Side-chain changes in a nanobody against a RelE/ParE family toxin

A phenylalanine on a loop just beyond a helix was the landmark of this site on a bacterial type II toxin-antitoxin system toxin of the RelE/ParE family. The binder was a 126-residue nanobody. Both chains are numbered sequentially here, without an antibody numbering scheme.

Target sequence: MIKIIYTKQSLKHLQQIKEFISKNNPQNANNFLLKIKQQIELLVEFPQIGKVNLTMNHENIRDYVVQGYKIIYKINDNNILIIAVYKNTNFDESILSKYK

Starting nanobody: QVQLQESGGGLVAAGGSLRLSCAASGNVSSILATGWYRQAPGKERELVASIFSYGRTLYADSVKGRFTISRDNAKNTVYLAMASLKPEDTAVYYCAAYAKRNTNDFYSVNSVRKYWGQGTQVTVSS

Predicted starting complex, target first:
Amino acid sequence: MIKIIYTKQSLKHLQQIKEFISKNNPQNANNFLLKIKQQIELLVEFPQIGKVNLTMNHENIRDYVVQGYKIIYKINDNNILIIAVYKNTNFDESILSKYK
Amino acid sequence: QVQLQESGGGLVAAGGSLRLSCAASGNVSSILATGWYRQAPGKERELVASIFSYGRTLYADSVKGRFTISRDNAKNTVYLAMASLKPEDTAVYYCAAYAKRNTNDFYSVNSVRKYWGQGTQVTVSS
């Protein structure tokens, strides 16, 4: 059975998103994170839903855009690793090379 | 809750065409994705094609160019159009829907639930 695993960085990203949205709309933050979680859960059955990450150009490192956020993940034999979740600015994708 | 009803299976000659239907009822607005699966005798069930609520489609390599998945939102029905059928396409075809659970709790495990149809037999004769 394939599991979803989050890196420490991706968990930090999700917390930052929650905090950002909560400043103005606390109810919207919970609903938004639930939508993100629901889309991530689909990766177990549909690991190729995202497009190959152009920075790494590796078949198993992919981008899935949900609600304006990019979910970067890696397909491994026994898990889907969630590497990052960010809105399309200021994330340095060069760090993805360590997941090759 | 979501209920799924497949139809359109049958016997068809090699090279022929067939269209399967998967009609959804119940809480259809909760559906995030619908997939067609198939299971040949003695084999594990495999994903053939999928369509997502935002319109993207994915296909198994074995059916690309021959099968097309589509959706009619007015009828809450997902179709699998199968062309250039081969004997190796012979299987029971199942639709499955992936629906969000009716929950307000972000921390609950498994916020998405899978529902299966009963299956429809497709037999391709040589």
């Amino acid at each position: 059975m394939i599991k979803i695993i989050y890196t420490k960085q991706s968990l930090k990203h999700l917390q930052q998103i929650k905090e950002f949205i909560s400043k103005n709309n606390p109810q919207n933050a919970n609903n938004f994170l639930l939508k993100i979680k629901q889309q991530i859960e689909l990766l177990v059955e549909f690991p190729q839903i995202g497009k190959v990450n152009l920075t790494m150009n590796h078949e198993n490192i992919r981008d899935y855009v949900v609600q304006g956020y990019k979910i970067i993940y890696k397909i491994n034999d026994n898990n889907i690793l969630i590497i990052a979740v960010y809105k399309n600015t200021n994330f340095d994708e060069s760090i993805l090379s360590k997941y090759k | 809750q979501v209920q799924l009803q497949e139809s359109g299976g049958g016997l068809v000659a090699a090279g022929g065409s067939l269209r399967l239907s998967c009609a959804a009822s119940g809480n259809v607005s909760s559906i995030l994705a619908t997939g067609w699966y198939r299971q040949a005798p003695g084999k594990e069930r495999e994903l053939v094609a999928s369509i997502f609520s935002y319109g993207r489609t994915l296909y198994a390599d074995s059916v690309k160019g021959r099968f097309t998945i589509s959706r009619d939102n007015a009828k809450n029905t997902v179709y699998l159009a199968m062309a250039s059928l081969k004997p190796e396409d012979t299987a029971v075809y199942y639709c499955a829907a992936y629906a969000k659970r009716n929950t307000n709790d972000f921390y609950s495990v498994n916020s998405v639930r899978k529902y299966w149809g009963q299956g429809t037999q497709v037999t391709v004769s040589s």

All structures and binding changes described here were computed, and none was measured at the bench.

At the start, that phenylalanine, target F46, was surrounded by nanobody A33, L47, S50, F52 and Y98. CDR2 covered neighboring target I49 and reached Y64 on a strand, while CDR3 lay along the target helix bearing K37, Q38, E41, L42 and E45. Each variant was built on the best design so far, called the baseline, and compared with it. All changes were in the nanobody.

The annotation for Y98E with S111A, both in CDR3, was strongly affinity-reducing in the prediction. Y98 had rested against target L42, E45 and F46 and hydrogen-bonded to E45, while S111 had hydrogen-bonded to E41. No reliable complex emerged, but plausibly glutamate traded a ring for a charge repelled by E45, and alanine lacked the hydroxyl for E41.

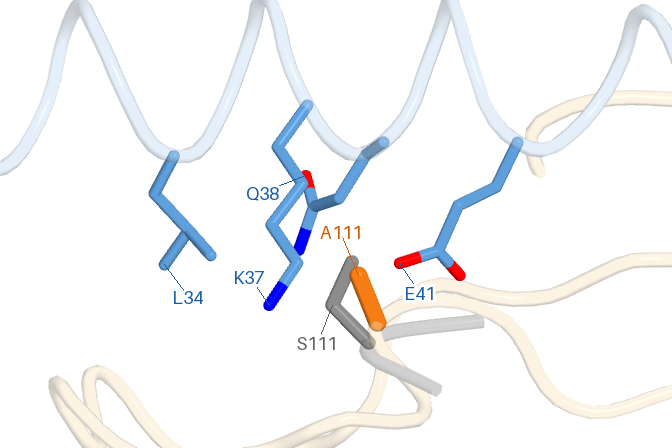
S111A, laid onto the earlier design's pose, is shown near target L34, K37, Q38 and E41, with the old side chain gray, the new one orange and target residues blue. Each close-up shows one of several predicted models, with close polar atoms joined by dashes; only those that persist from model to model count as bonds in the text.

When we introduced R56L in CDR2 and V112M in CDR3, what we saw was looser predicted binding. Leucine still touched target I49 but could not reproduce arginine's hydrogen bond to its backbone. M112 reached target L42, yet lost the backbone hydrogen bond V112 had made to E41. The missing bonds may have outweighed the extra packing.

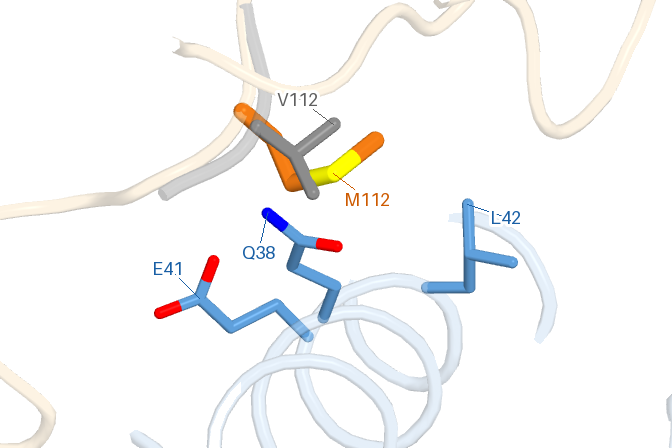
V112M is shown with target Q38, E41 and L42.

Per the model, S111D with K114R probably lowered affinity. Arginine kept the salt bridge that CDR3 residue 114 made with target E45. Aspartate, however, gave up serine's side-chain hydrogen bond to E41 and its contact with K37, and placed a negative charge beside E41, making it the likelier culprit.

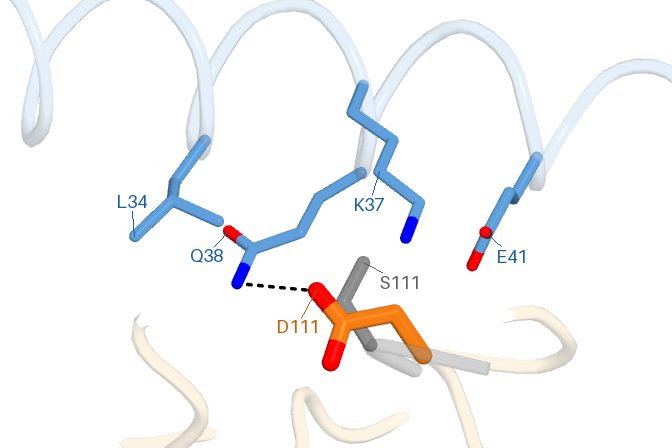
S111D is shown with target L34, K37, Q38 and E41.

L32A in CDR1 with Y54M in CDR2 was annotated as sharply reducing predicted affinity. L32 had only grazed target Q38, Q39 and L42, whereas Y54 had leaned on Y64 and hydrogen-bonded to it. Methionine offered neither ring nor hydroxyl, but the variant could not be placed reliably, leaving the cause uncertain.

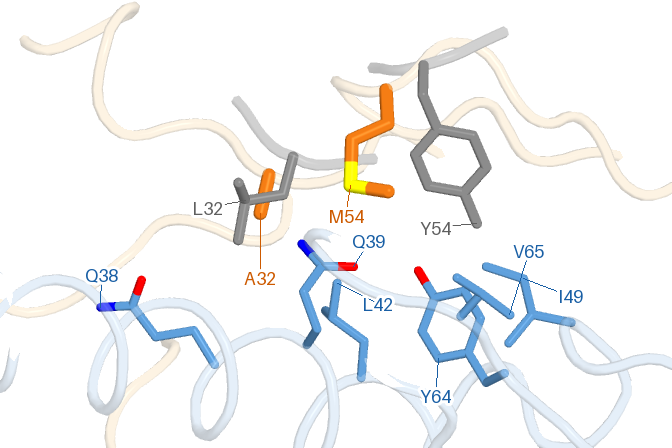
Y54M and L32A are shown with target Q38, Q39, L42, I49, Y64 and V65.

Introducing Y54F and S111T gave tighter predicted binding. F54 lost the hydrogen bond to target Y64 but stayed against that ring and also met I49. T111 preserved serine's hydrogen bonds to E41 and added contact with target L34, presumably through its extra methyl group. Either gain in nonpolar contact could have helped, and both changes entered the baseline.

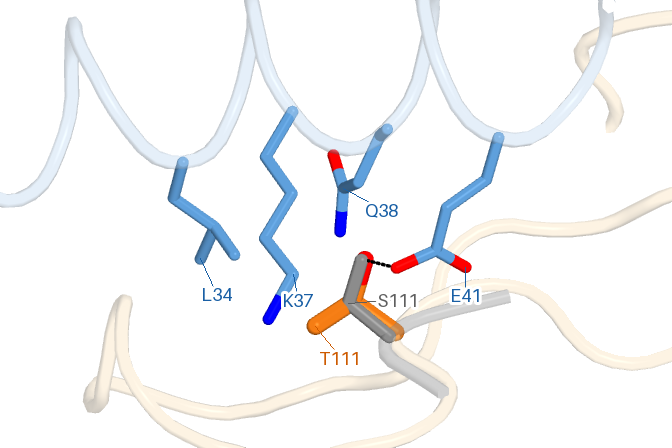
S111T is shown with target L34, K37, Q38 and E41.

According to the model, L32F with the CDR2 change S50V probably lowered affinity a great deal. F32 pressed on target Q38 and L42, which leucine had only brushed, and V50 touched F46 as serine had. Nanobody A33, however, lost contact with F46, so the new side chains may have disturbed the fit around that ring.

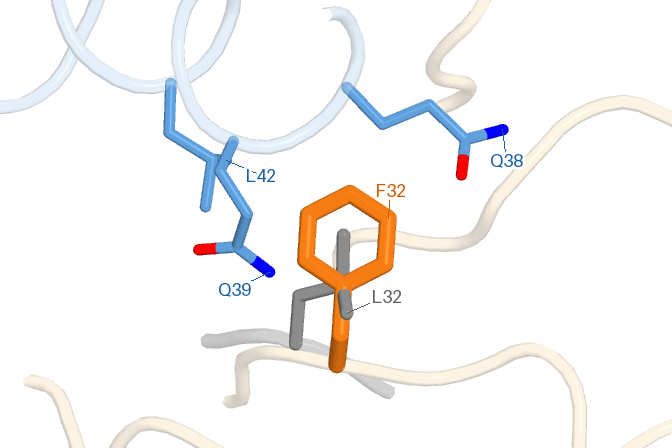
L32F is shown with target Q38, Q39 and L42.

For L32H with T111Y, the computed annotation was strongly affinity-reducing. No dependable pose was found. T111 had sat against target L34 and K37 while bonding to E41, and tyrosine's hydroxyl, at the far end of a large ring, would be unlikely to serve the same way. Histidine also made lightly engaged position 32 more polar.

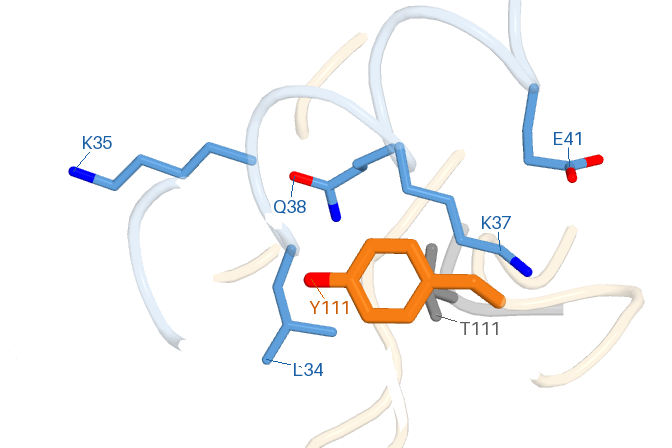
T111Y is shown with target L34, K35, K37, Q38 and E41.

With K100R and D105N introduced in CDR3, predicted binding held steady. Arginine lay against target Q38 as lysine had, and asparagine skimmed L34 as aspartate had. Both positions seemed to tolerate similar side chains, and neither change was carried forward.

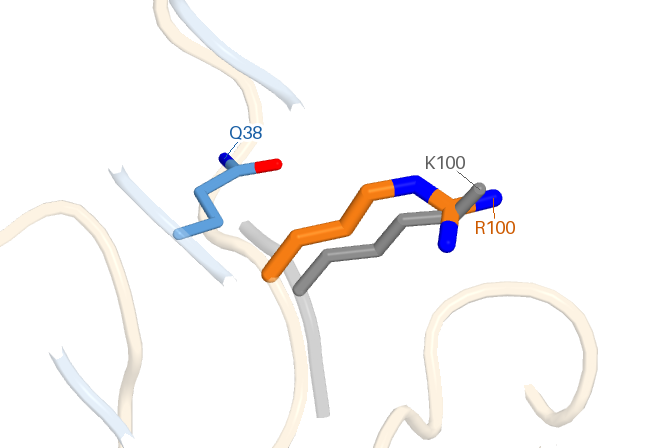
K100R is shown with target Q38.

Per the model, S50D with Y98W probably cut affinity severely. D50 still touched target F46, and W98 still met L42, E45 and F46, while nanobody L58 shifted from Q48 toward F46. The contacts explained little, although a carboxylate against a nonpolar ring is costly to strip of water, and tryptophan may have been too broad.

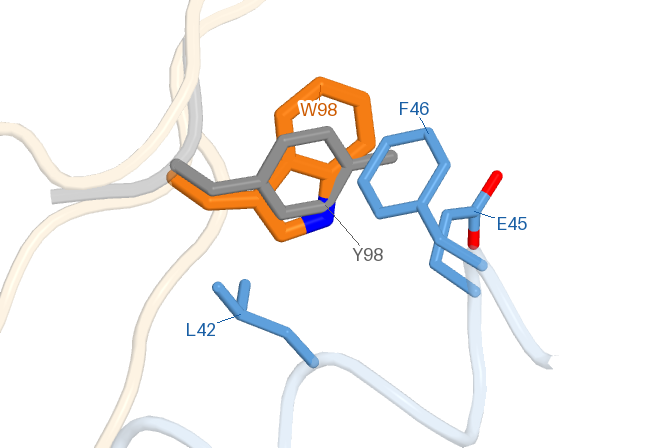
Y98W is shown with target L42, E45 and F46.

L58H in CDR2 with V109L in CDR3 was annotated as greatly reducing modelled affinity. Leucine 58 had covered target Q48 and I49, but histidine kept only Q48, and nanobody F54 also left I49. Since position 109 remained marginal to the interface, uncovering hydrophobic I49 was the more plausible cause.

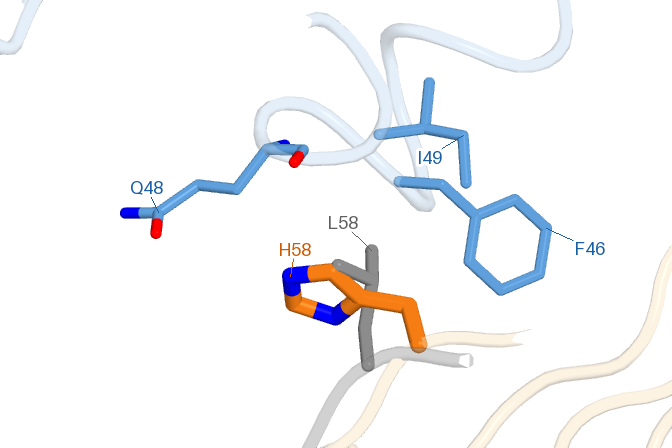
L58H is shown with target F46, Q48 and I49.

When L58T and V112R were introduced, predicted binding became far looser, with no trustworthy arrangement of the complex. Threonine offered less nonpolar surface for target I49. Arginine might have looked a good partner for target E41, but V112 had bonded to that residue through its backbone, and a long side chain may have disrupted the fit.

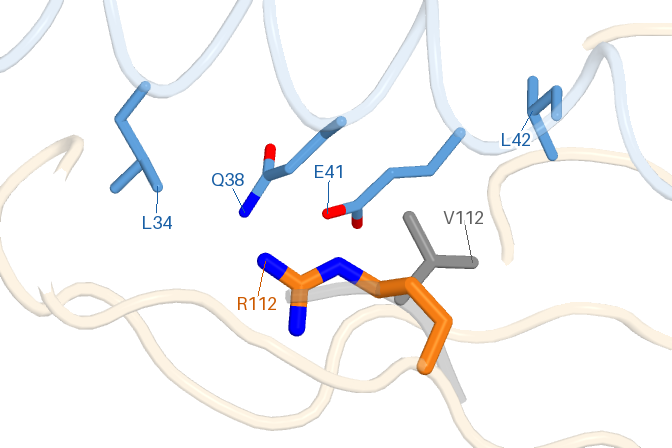
V112R is shown with target L34, Q38, E41 and L42.

The model indicated that F52S in CDR2 with Y107F in CDR3 probably lowered affinity drastically. F52 had bridged target F46 and I49, whereas serine left F46 and hardly reached I49. Nanobody F54 lost its packing, and framework Y37 lost its hydrogen bond to target E45. Position 107 was peripheral in this baseline, so the missing ring at 52 probably mattered more.

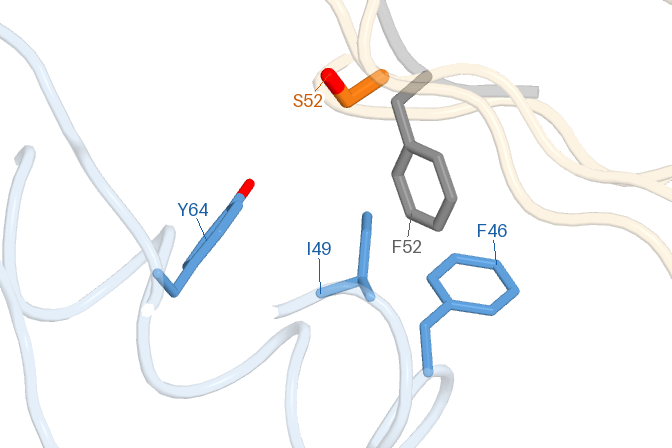
F52S is shown with target F46, I49 and Y64.

The annotation for S50H with D105A was affinity-reducing in the prediction. Histidine kept serine's contact with target F46, but nanobody A33 lost that ring and L58 moved toward it from Q48. With position 105 still only skimming target L34, a rearrangement around F46 seemed the better explanation.

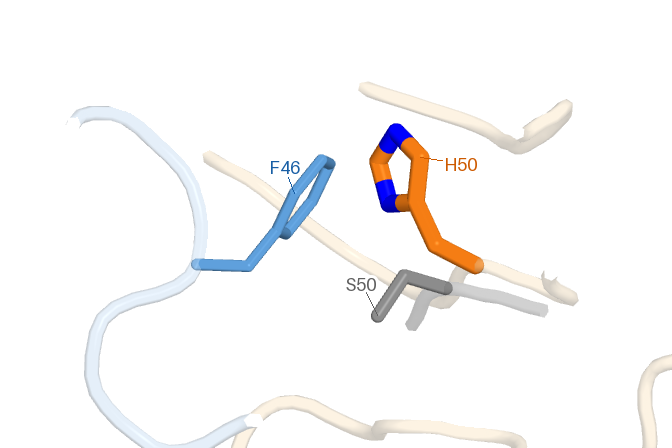
S50H is shown with target F46.

Introducing F54Y and the CDR3 change N110R left predicted binding about level. The restored tyrosine gave up packing against target I49 and Y64 and merely brushed Q39 and Q67, while R110 grazed M1 and E41. This hinted that T111 had supplied much of the earlier gain, though N110R could have masked a loss. Neither change was kept.

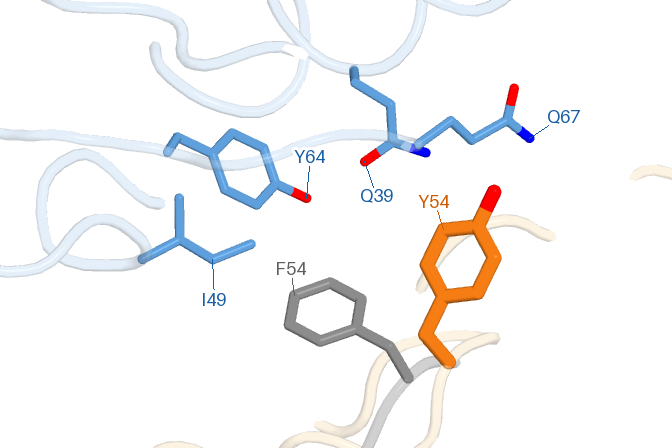
F54Y is shown with target Q39, I49, Y64 and Q67.

Per the model, R56P with L58V probably weakened affinity. Proline lost arginine's hydrogen bond to the target I49 backbone and most of its contact with that residue. Valine kept I49 but no longer reached Q48. As with R56L, removing the positive charge near target K51 brought no net benefit, suggesting that arginine's contacts were worth the repulsion.

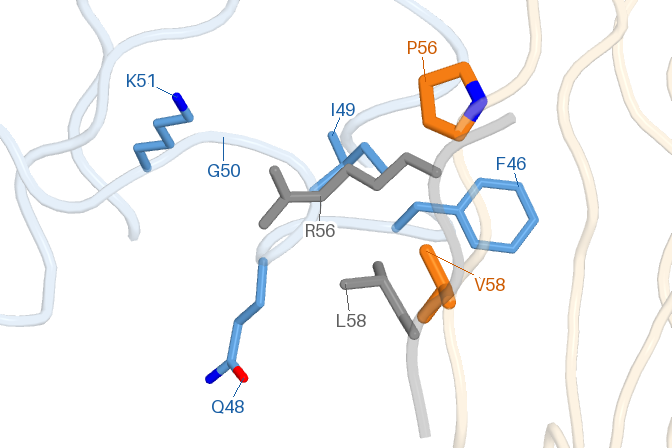
R56P and L58V are shown with target F46, Q48, I49, G50 and K51.

S50K with F52M received a computed annotation of strongly affinity-reducing. Both original residues had touched target F46, and F52 had also met I49. The model settled on no convincing pose, but a charge beside F46 and a flexible chain replacing a flat ring could each have spoiled this hydrophobic patch.

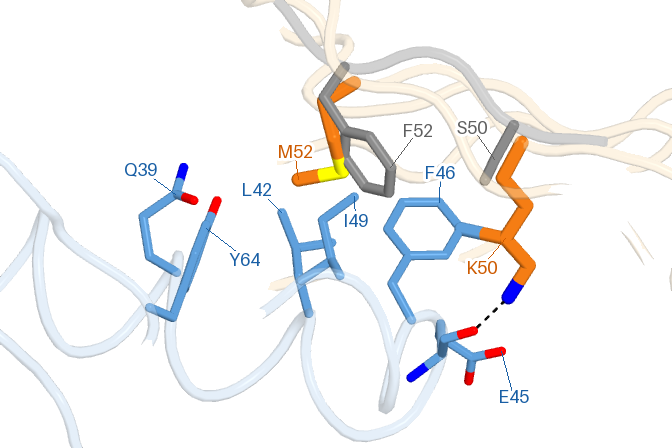
F52M and S50K are shown with target Q39, L42, E45, F46, I49 and Y64.

On introducing L58K and Y107F, we saw looser modelled binding. Lysine made only glancing contact with target Q48 and I49, and nanobody R56 stopped resting on I49. F107 lost only a faint touch on target K18, so reduced coverage of I49 again seemed the likelier reason.

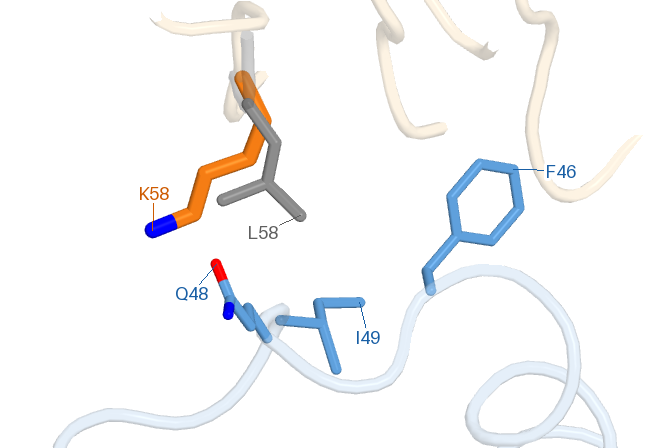
L58K is shown with target F46, Q48 and I49.

In the model, L32N with F54M probably lowered affinity substantially. Methionine retained target Y64 but lost I49, while asparagine grazed the same residues leucine had. These modest differences did not fully explain the drop. Every variant replacing L32 had fared much worse, which might reflect a role in shaping CDR1, but none changed it alone.

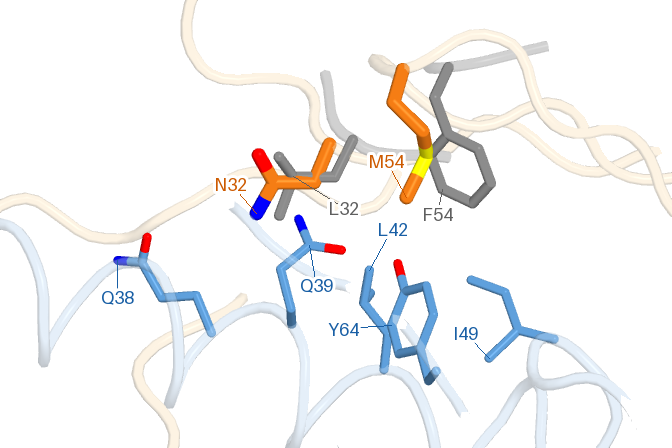
F54M and L32N are shown with target Q38, Q39, L42, I49 and Y64.

The annotation for Y98F with N104S, both in CDR3, was affinity-enhancing in the prediction. F98 kept contact with target L42, E45 and F46. In this baseline Y98 no longer hydrogen-bonded to E45, so its hydroxyl may have been dispensable. S104 brushed target L34, which asparagine had not steadily touched, and nanobody F106 gained contact with target L14, although L58 lost Q48. Credit could not be divided, and both changes were kept.

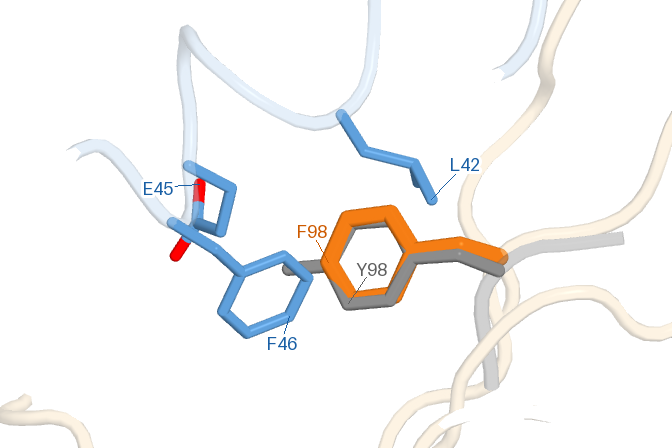
Y98F is shown with target L42, E45 and F46.

The best design overall therefore carried Y54F, Y98F, N104S and S111T. Its predicted binding was far better than that of the start, although the modelled interface was only moderately confident.

Final nanobody: QVQLQESGGGLVAAGGSLRLSCAASGNVSSILATGWYRQAPGKERELVASIFSFGRTLYADSVKGRFTISRDNAKNTVYLAMASLKPEDTAVYYCAAFAKRNTSDFYSVNTVRKYWGQGTQVTVSS

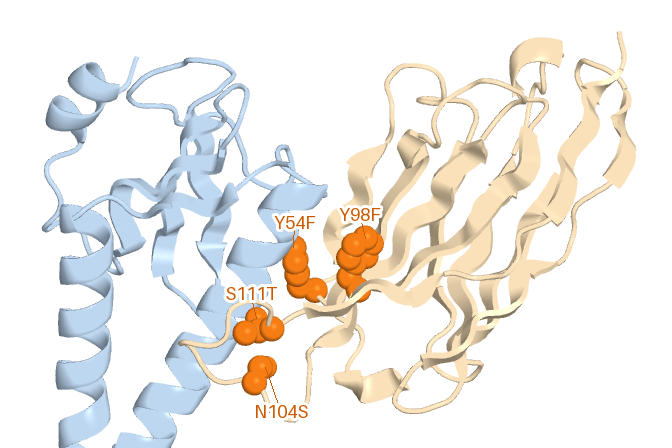
The whole final complex is shown with the target pale blue, the nanobody pale orange and the side chains that differ from the start as orange spheres.

The predictions favored close, largely nonpolar coverage of target L42, F46 and I49. On the nanobody, that meant phenylalanine at 52 and 98, an aromatic ring at 54, leucine at 58, and small A33 and S50 beside L47. R56 supplied a hydrogen bond to the target I49 backbone, and leucine remained the safest choice at 32.

Along the target helix, the predictions favored a small hydroxyl-bearing residue at nanobody 111, preferably threonine, and compact valine at 112, both bonding to target E41. Target E45 was met by nanobody Y37 and a positive charge at 114, while nanobody F106 covered target L14, L33 and K37 and joined S108 in backbone hydrogen bonds to K37. Because changes always came in pairs, these preferences remained inferences. On that basis, the predictions favored avoiding acids beside target E41 and E45, charge or added bulk against F46, long side chains at nanobody 111 and 112, and substitutions that stripped cover from both F46 and I49 or put a polar residue at nanobody 58.